The target is a DUF982 domain-containing protein from Mesorhizobium.

Target sequence: MENNRFETPVTVKSATAGPNQLLRSAREASDYLLNSWPGKRSPKHREALQACHDALAGDKPAMNARRAFIAAAREVNVFVSDKAPA

Starting antibody Fv, with VH and VL each numbered sequentially: VH: EVQLVQSGAEVKKPGESLKISCKGSGYEFPKYFIGWVRQMPGKGLEWMGDIQAFFDATYYSEKFKVQVTISADKSISTAYLQWSSLKASDTAMYYCARTGNSGTFAFDYWGQGTLVTVSS VL: DIVMTQTPLSLSVTPGQPASISCRSSQSLYDEFKGDQLHWYLQKPGQSPQLLIYEASSRFEGVPDRFSGSGSGTDFTLKISRVEAEDVGVYYCMQTVSDPDTFGQGTKVEIK

A model of the two together, with the target as the first chain:
């Protein structure tokens, strides 16, 4: 498995009024953090982005990015699910 | 030997533009954040914002968000703090500092500071 | 904004004696993954700040073991077990748990 891929995807609310969005990797999570993020960029946002960088660089596991991303997403109420879709 | 070297002191008039720099060496510059901290004469420290050059991702204190622009050029390991129109109240010492090491946002290494004086 | 309040604002210490600086925050600085996001800096006269303690109690590399940090939640303490002449300057606490990052007002430490 690539170092930036998540074992289980994360489901978040779409920035556009469409269906929920599935994020499968640190790269997809970083794109969401940069381009789809509602409101302010908090310390949890900084932490999540740095964890995504570390996963993409091969320095840290993608699990770290996934965990940090979920924490940031919960803070701004865009988190939906950490389970694979049915 | 992490080092952050800032551009030299500036004496400016109100309404002029200014871009000061912070060059990092001794580490993988795009991997970390560079933050900017203001210290007004005789006063304490104020966080202005920071940037992570790999993603070109900026974070601003609401107080400074419309007053300054933070940017970076990772090809020369340099971060910038920029004003389009200086005011006398911008007179201060400006520090850059590295942060974001292992997800910790303490400022572990600091530049020497850039004194900006704005007077008519 | 989280308000960081330091006490005392100034203290004068005989060389070799202990010193203690308090930092109190208006809200908890606890992060569920990283613990208390409270950091301590020293700014010596005419110099840039330097990191002493990060995450409440972790000493930064090269910082002498006479510096220690303690506390949790909203109440934190920096202690210097034996103050030396090189410890003169202004000490600042800083939080990084909530936007914007904020510093305490500083504690000036002088040698008597």
């Amino acid at each position: 498995m690539e170092n930036n891929r998540f074992e289980t995807p994360v489901t978040v609310k779409s920035a556009t009024a469409g269906p929920n969005q599935l994020l499968r990797s640190a790269r997809e999570a970083s794109d969401y953090l940069l381009n789809s993020w509602p409101g302010k960029r908090s310390p949890k946002h900084r932490e999540a982005l740095q964890a995504c960088h570390d996963a993409l660089a091969g320095d840290k596991p993608a699990m770290n990015a996934r965990r940090a991303f979920i924490a940031a997403a919960r803070e701004v109420n865009v988190f939906v699910s950490d389970k694979a879709p049915a | 030997e992490v080092q952050l070297v800032q551009s030299g002191a500036e004496v400016k008039k109100p309404g002029e533009s200014l871009k000061i720099s912070c060059k990092g060496s001794g580490y993988e510059f795009p991997k970390y954040f560079i933050g900017w901290v203001r210290q007004m004469p005789g006063k304490g420290l104020e966080w202005m914002g920071d940037i992570q050059a790999f993603f070109d991702a900026t974070y601003y204190s609401e107080k400074f968000k419309v007053q300054v622009t933070i940017s970076a050029d990772k090809s020369i390991s340099t971060a910038y703090l920029q004003w389009s129109s200086l005011k006398a109240s911008d007179t201060a010492m400006y520090y850059c500092a590295r942060t974001g090491n292992s997800g910790t946002f303490a400022f572990d290494y600091w530049g020497q500071g850039t004194l900006v004086t704005v007077s008519s | 904004d989280i308000v960081m309040t330091q006490t005392p604002l100034s203290l004068s210490v005989t060389p070799g004696q202990p010193a203690s600086i308090s930092c109190r925050s208006s809200q908890s600085l606890y992060d569920e993954f990283k613990g208390d996001q409270l950091h301590w800096y020293l700014q010596k006269p005419g110099q840039s700040p330097q990191l002493l303690i990060y995450e409440a109690s972790s000493r930064f590399e090269g910082v002498p073991d006479r510096f220690s940090g303690s506390g949790s939640g909203t109440d934190f303490t920096l202690k210097i077990s034996r103050v030396e002449a090189e410890d003169v300057g202004v000490y600042y606490c800083m939080q990084t748990v909530s936007d914007p990052d904020t510093f305490g007002q500083g504690t000036k430490v002088e040698i008597k």

Every structure here is computed rather than measured, as is every verdict on whether binding rises, falls or holds.

We begin with VH A57D, which should bind the target far less tightly than the starting design, our first template. VH Ala57, in CDR-H2, just grazes target Leu34, Arg41 and Leu49. With aspartate there, no reliable pose emerges. I infer that a charge beside those leucines costs more than the nearby arginine can repay.

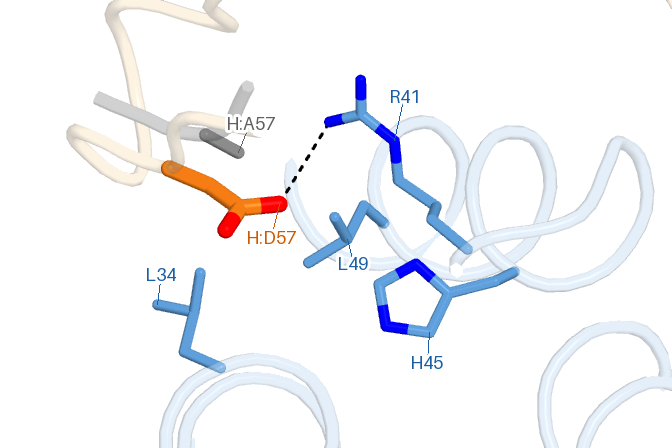
VH A57D, with the old side chain in gray, the new one in orange, and target Leu34, Arg41, His45 and Leu49 in blue. Each close-up shows one of several predicted models, with close polar atoms joined by dashes; the text goes by what most predictions agree on, which may be fewer bonds.

Next comes VH Q52N, and my prediction is that it weakens binding greatly. VH Gln52, also in CDR-H2, hydrogen-bonds to target Gln50, while the mutant cannot be placed with confidence. Asparagine keeps the amide but is one methylene shorter, so this position probably needs reach.

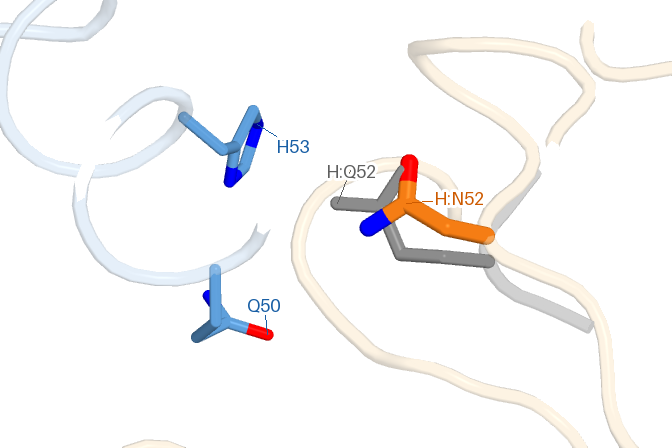
VH Q52N beside target Gln50 and His53.

Now take VH P30T/VL F33S, a pair predicted to outperform the template. In CDR-H1, VH Pro30 has no lasting contact, whereas threonine brushes target His53. In CDR-L1, VL Phe33 rests against target Arg67, and serine gives that up. Elsewhere, VH Phe55 gains packing with target Cys52, and VL Asp99 forms a salt bridge with target Arg46. Removing proline may let the loop settle, but this design cannot divide the credit. Both mutations go into the new template.

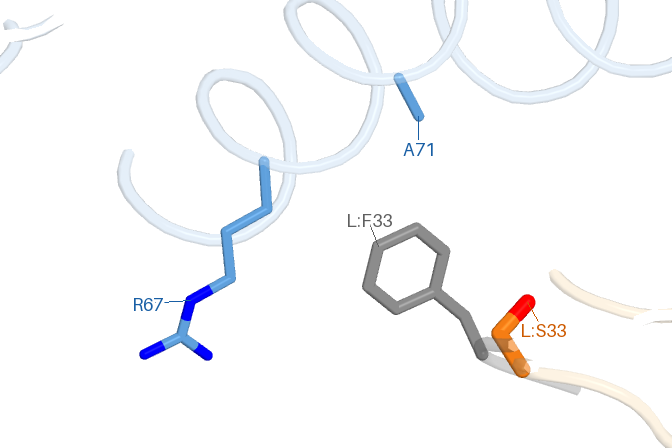
VL F33S with target Arg67 and Ala71.

If VH F33N/F105W is engineered into this binder, the target should find it much the same partner. VH Phe33 lies against target Arg46 and Gln50, while asparagine only skims target Arg41, and the hydrogen bond from VH Gln52 disappears. In CDR-H3, VH Trp105 keeps phenylalanine's packing against target Arg46 and Glu47 and adds a hydrogen bond to that glutamate. VL Glu32 also pairs with target Lys44. Gains may be offsetting losses, and we keep the template.

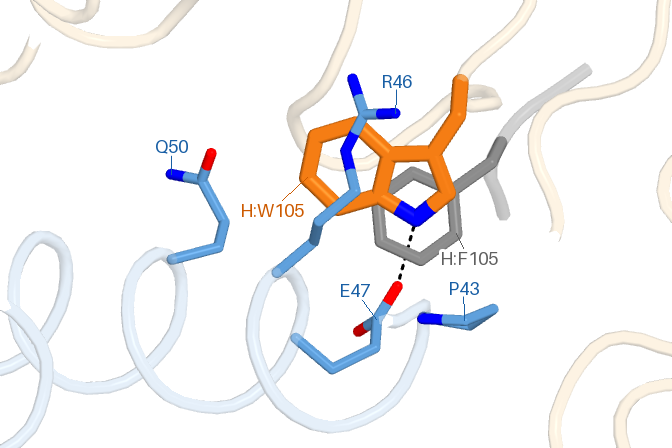
VH F105W among target Pro43, Arg46, Glu47 and Gln50.

The VH Y59R/VL D31G design should bind far less tightly than the template. VH Tyr59, in CDR-H2, sits against target Arg41, His45 and Arg46 and hydrogen-bonds to the histidine, while VL Asp31 makes a salt bridge with target Lys44. The mutant has no dependable pose. Adding a positive charge and removing a negative one both seem ill suited to this basic patch, though I cannot say which matters more.

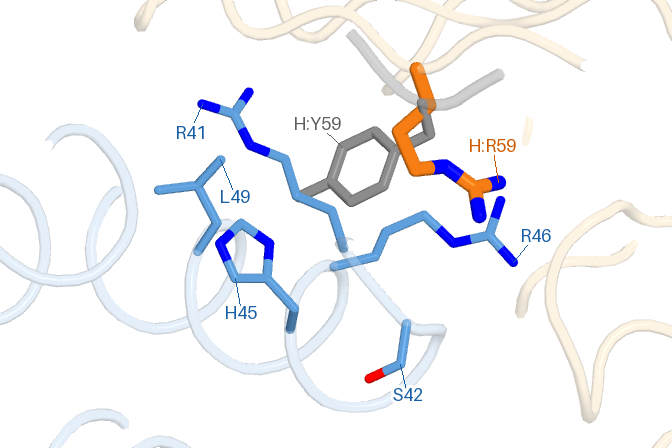
VH Y59R near target Arg41, His45, Arg46 and Leu49.

I expect that VH Y59F strengthens binding. Without the hydroxyl, the ring loses its hydrogen bond to target His45 and its contact with Arg46, but stays against Arg41 and His45 and reaches Leu49. VH Phe33 now meets target Leu49 too, and VH Ala57 settles against target Leu34, although VH Lys31 loses its salt bridge to target Asp59. Closer hydrophobic packing plausibly outweighs the polar losses. This becomes the template.

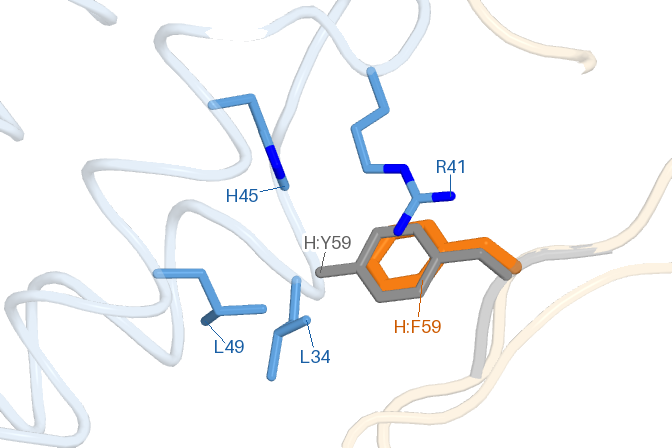
VH Y59F, with the old binder laid onto the new pose, beside target Leu34, Arg41, His45 and Leu49.

Set against that template, VH T99I is predicted to match it. Threonine and isoleucine alike make only glancing contact with target Arg46 from this CDR-H3 position. VH Phe33 and Gln52 lose interactions with target Gln50, and the contacts don't explain why that costs nothing evident. Threonine stays.

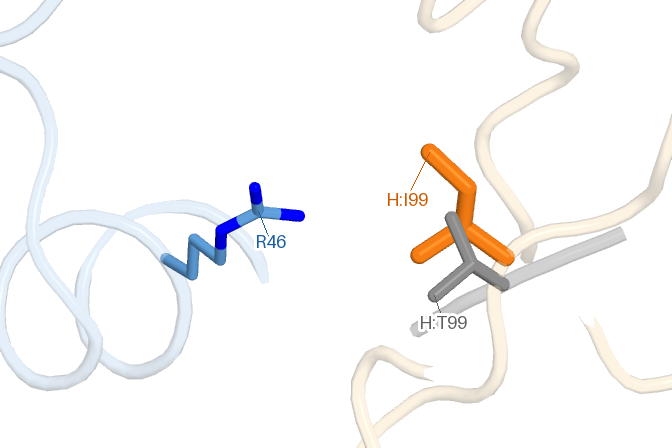
VH T99I next to target Arg46.

If we put VL S33F into the binder, the target should find it an essentially unchanged partner. In the current template, VL Ser33 hydrogen-bonds to target Glu47, while the restored phenylalanine leans on target Lys44 and Ala71. We keep serine. This reversal hints that VH P30T drove the earlier paired gain, although the background has changed since then.

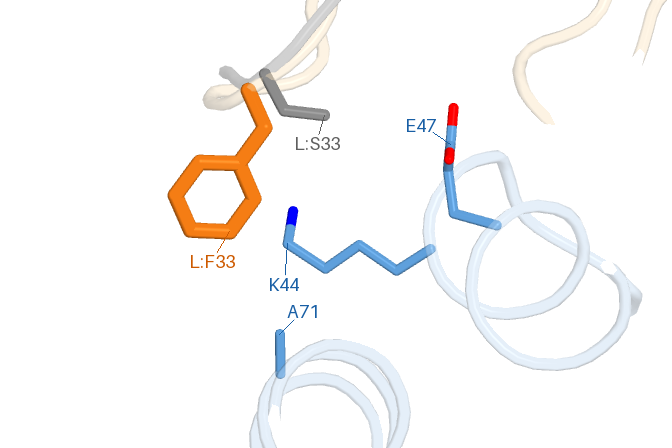
VL S33F with target Lys44, Glu47 and Ala71.

The VL S33D design should bind about as well as the template. Aspartate trades serine's hydrogen bond for a salt bridge with target Lys44, and VL Lys34 stops packing against target Glu47. Polar, aromatic and acidic side chains thus fare alike, suggesting a tolerant position. Serine again remains.

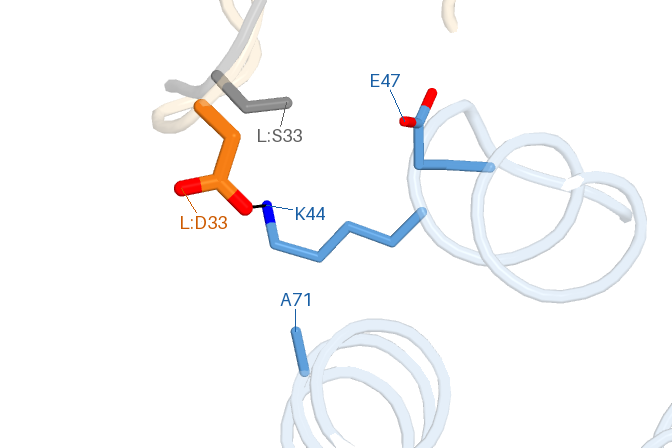
VL S33D with target Lys44, Glu47 and Ala71.

For VH Y32F, my prediction is that binding stays about the same. Either ring at this CDR-H1 position only brushes target Gln50, so the hydroxyl appears to contribute little. We leave the template alone.

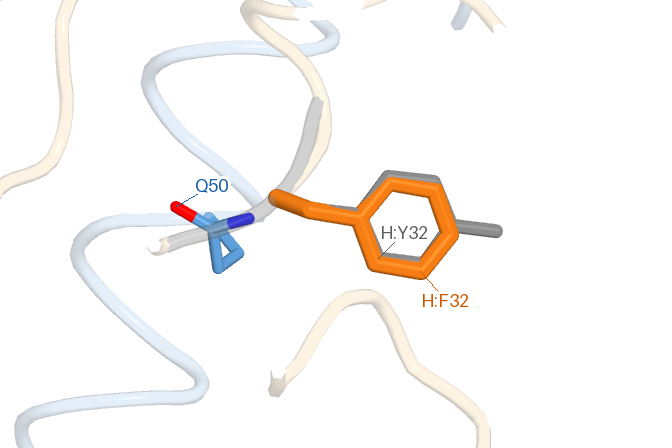
VH Y32F near target Gln50.

Now consider VH F59T/VL T96D, which is computed to underperform the template by a wide margin. VH Thr59 keeps phenylalanine's contact with target Arg41 but loses His45 and Leu49. VH Phe33 also comes away from target Leu49 and Gln50, and VH Gln52 loses its hydrogen bond. In CDR-L3, VL Thr96 hardly reaches target Arg46, whereas aspartate engages it through packing, a backbone hydrogen bond and a salt bridge. Those additions apparently cannot compensate, and neither mutation is kept.

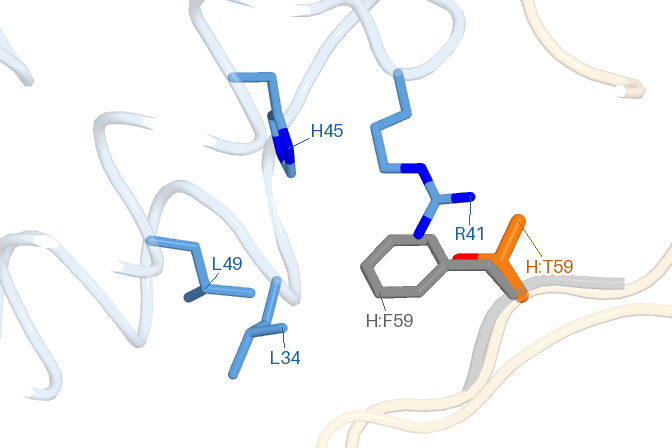
VH F59T beside target Leu34, Arg41, His45 and Leu49.

If VL T96D goes in alone, we can expect a partner about as tight as the template. The salt bridge to target Arg46 forms again, while VH Phe105 loses contact with target Pro43. Perhaps that arginine already has enough acidic partners. We don't keep this mutation, but it points to the missing ring at VH position 59 as the likely cause of the previous drop.

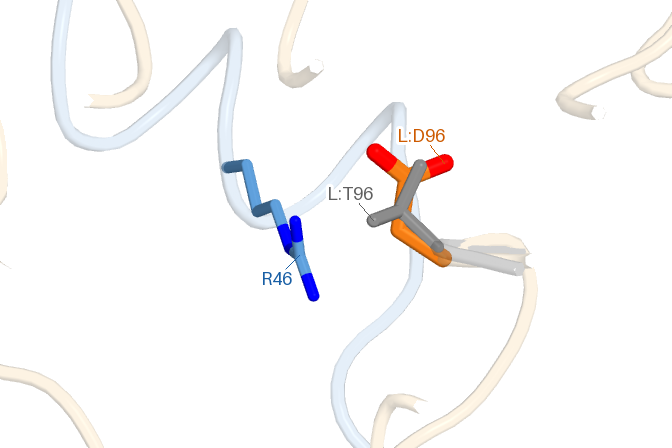
VL T96D next to target Arg46.

The VH F54V design should bind much less tightly than the template. VH Phe54, in CDR-H2, spans target His53 and Leu56, whereas valine reaches only the histidine. VH Thr30 also loses a hydrogen bond to that histidine, and VH Lys31 no longer lies against it. The large ring seems both to cover the leucine and to steady the neighboring loop, so phenylalanine stays.

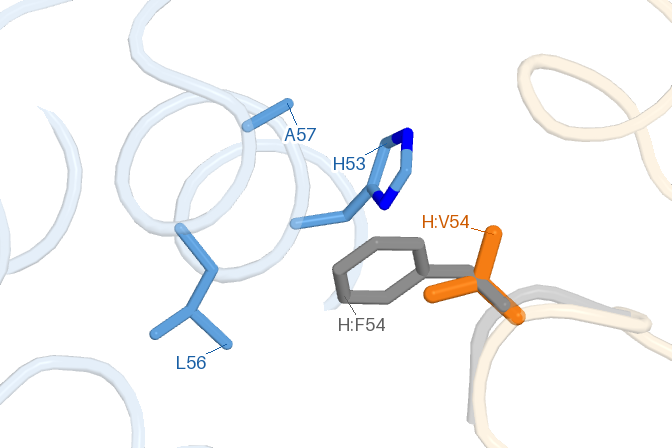
VH F54V with target His53, Leu56 and Ala57.

My expectation for VH Q52Y is that it strengthens binding. Glutamine contacts and hydrogen-bonds to target Gln50. Tyrosine lies across both target Gln50 and His53 and hydrogen-bonds to the histidine, which VH Thr30 ceases to do. VH Phe33 regains target Arg46, and VH Lys31 regains its salt bridge to target Asp59. Together with the asparagine result, this suggests that the position rewards reach and surface area. We adopt it as the template.

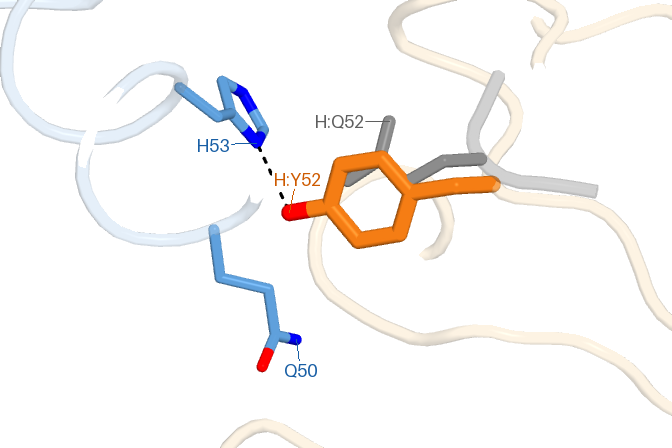
VH Q52Y beside target Gln50 and His53.

Compared with this template, VL K34N is predicted to come out level. VL Lys34, in CDR-L1, rests against target Glu47 and forms a salt bridge with it. Asparagine offers a hydrogen bond instead, which seems an adequate substitute. Lysine stays.

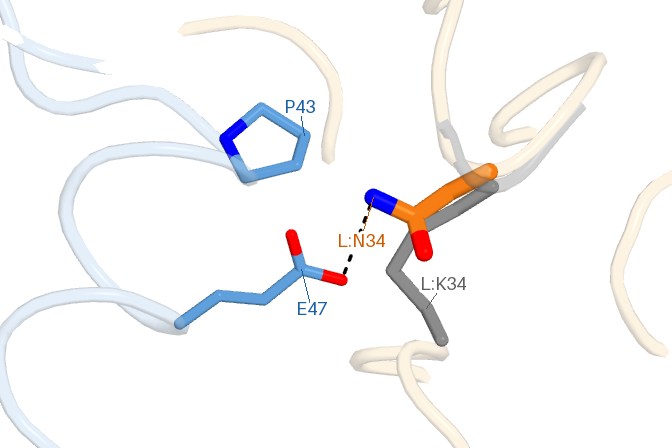
VL K34N near target Pro43 and Glu47.

The best design overall therefore carries VH P30T/Q52Y/Y59F and VL F33S. Its interface is modelled with confidence, and it is predicted to bind far better than the start.

Final sequence: VH: EVQLVQSGAEVKKPGESLKISCKGSGYEFTKYFIGWVRQMPGKGLEWMGDIYAFFDATFYSEKFKVQVTISADKSISTAYLQWSSLKASDTAMYYCARTGNSGTFAFDYWGQGTLVTVSS VL: DIVMTQTPLSLSVTPGQPASISCRSSQSLYDESKGDQLHWYLQKPGQSPQLLIYEASSRFEGVPDRFSGSGSGTDFTLKISRVEAEDVGVYYCMQTVSDPDTFGQGTKVEIK

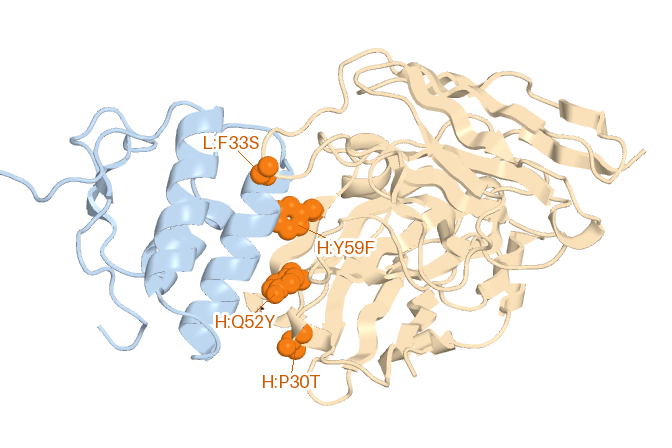
The final complex, with the target in pale blue, the binder in pale orange, and side chains that differ from the start as orange spheres.

So what does this target want? The predictions favor an aromatic CDR-H2 laid against its helices. That means a long, hydrogen-bonding tyrosine at VH 52 for target Gln50 and His53, phenylalanine at VH 54 for target His53 and Leu56, and phenylalanine at VH 59 for target Arg41 and His45. Small, nonpolar VH Ala57 fits beside target Leu34. VH Phe55, never varied here, covers a patch including target Leu34, Leu49 and Leu56, while VH Phe33 and Phe105 both lie against target Arg46.

Around those rings, the models pair acidic side chains with target Arg41, Lys44 and Arg46, using VH Asp50 and VL Asp31, Glu32, Asp99 and Asp101. Extra acids at VL 33 or 96 bring no predicted gain, and VH 32, VH 99 and VL 34 tolerate the mutations tried. Threonine may be preferable to proline at VH 30, though it is never tested alone. The predictions argue against shortening VH 52, shrinking the ring at VH 54 or placing an acid at VH 57. Judging from paired mutations, they also disfavor giving up the ring at VH 59 and making the binder more positive opposite the target's basic patch.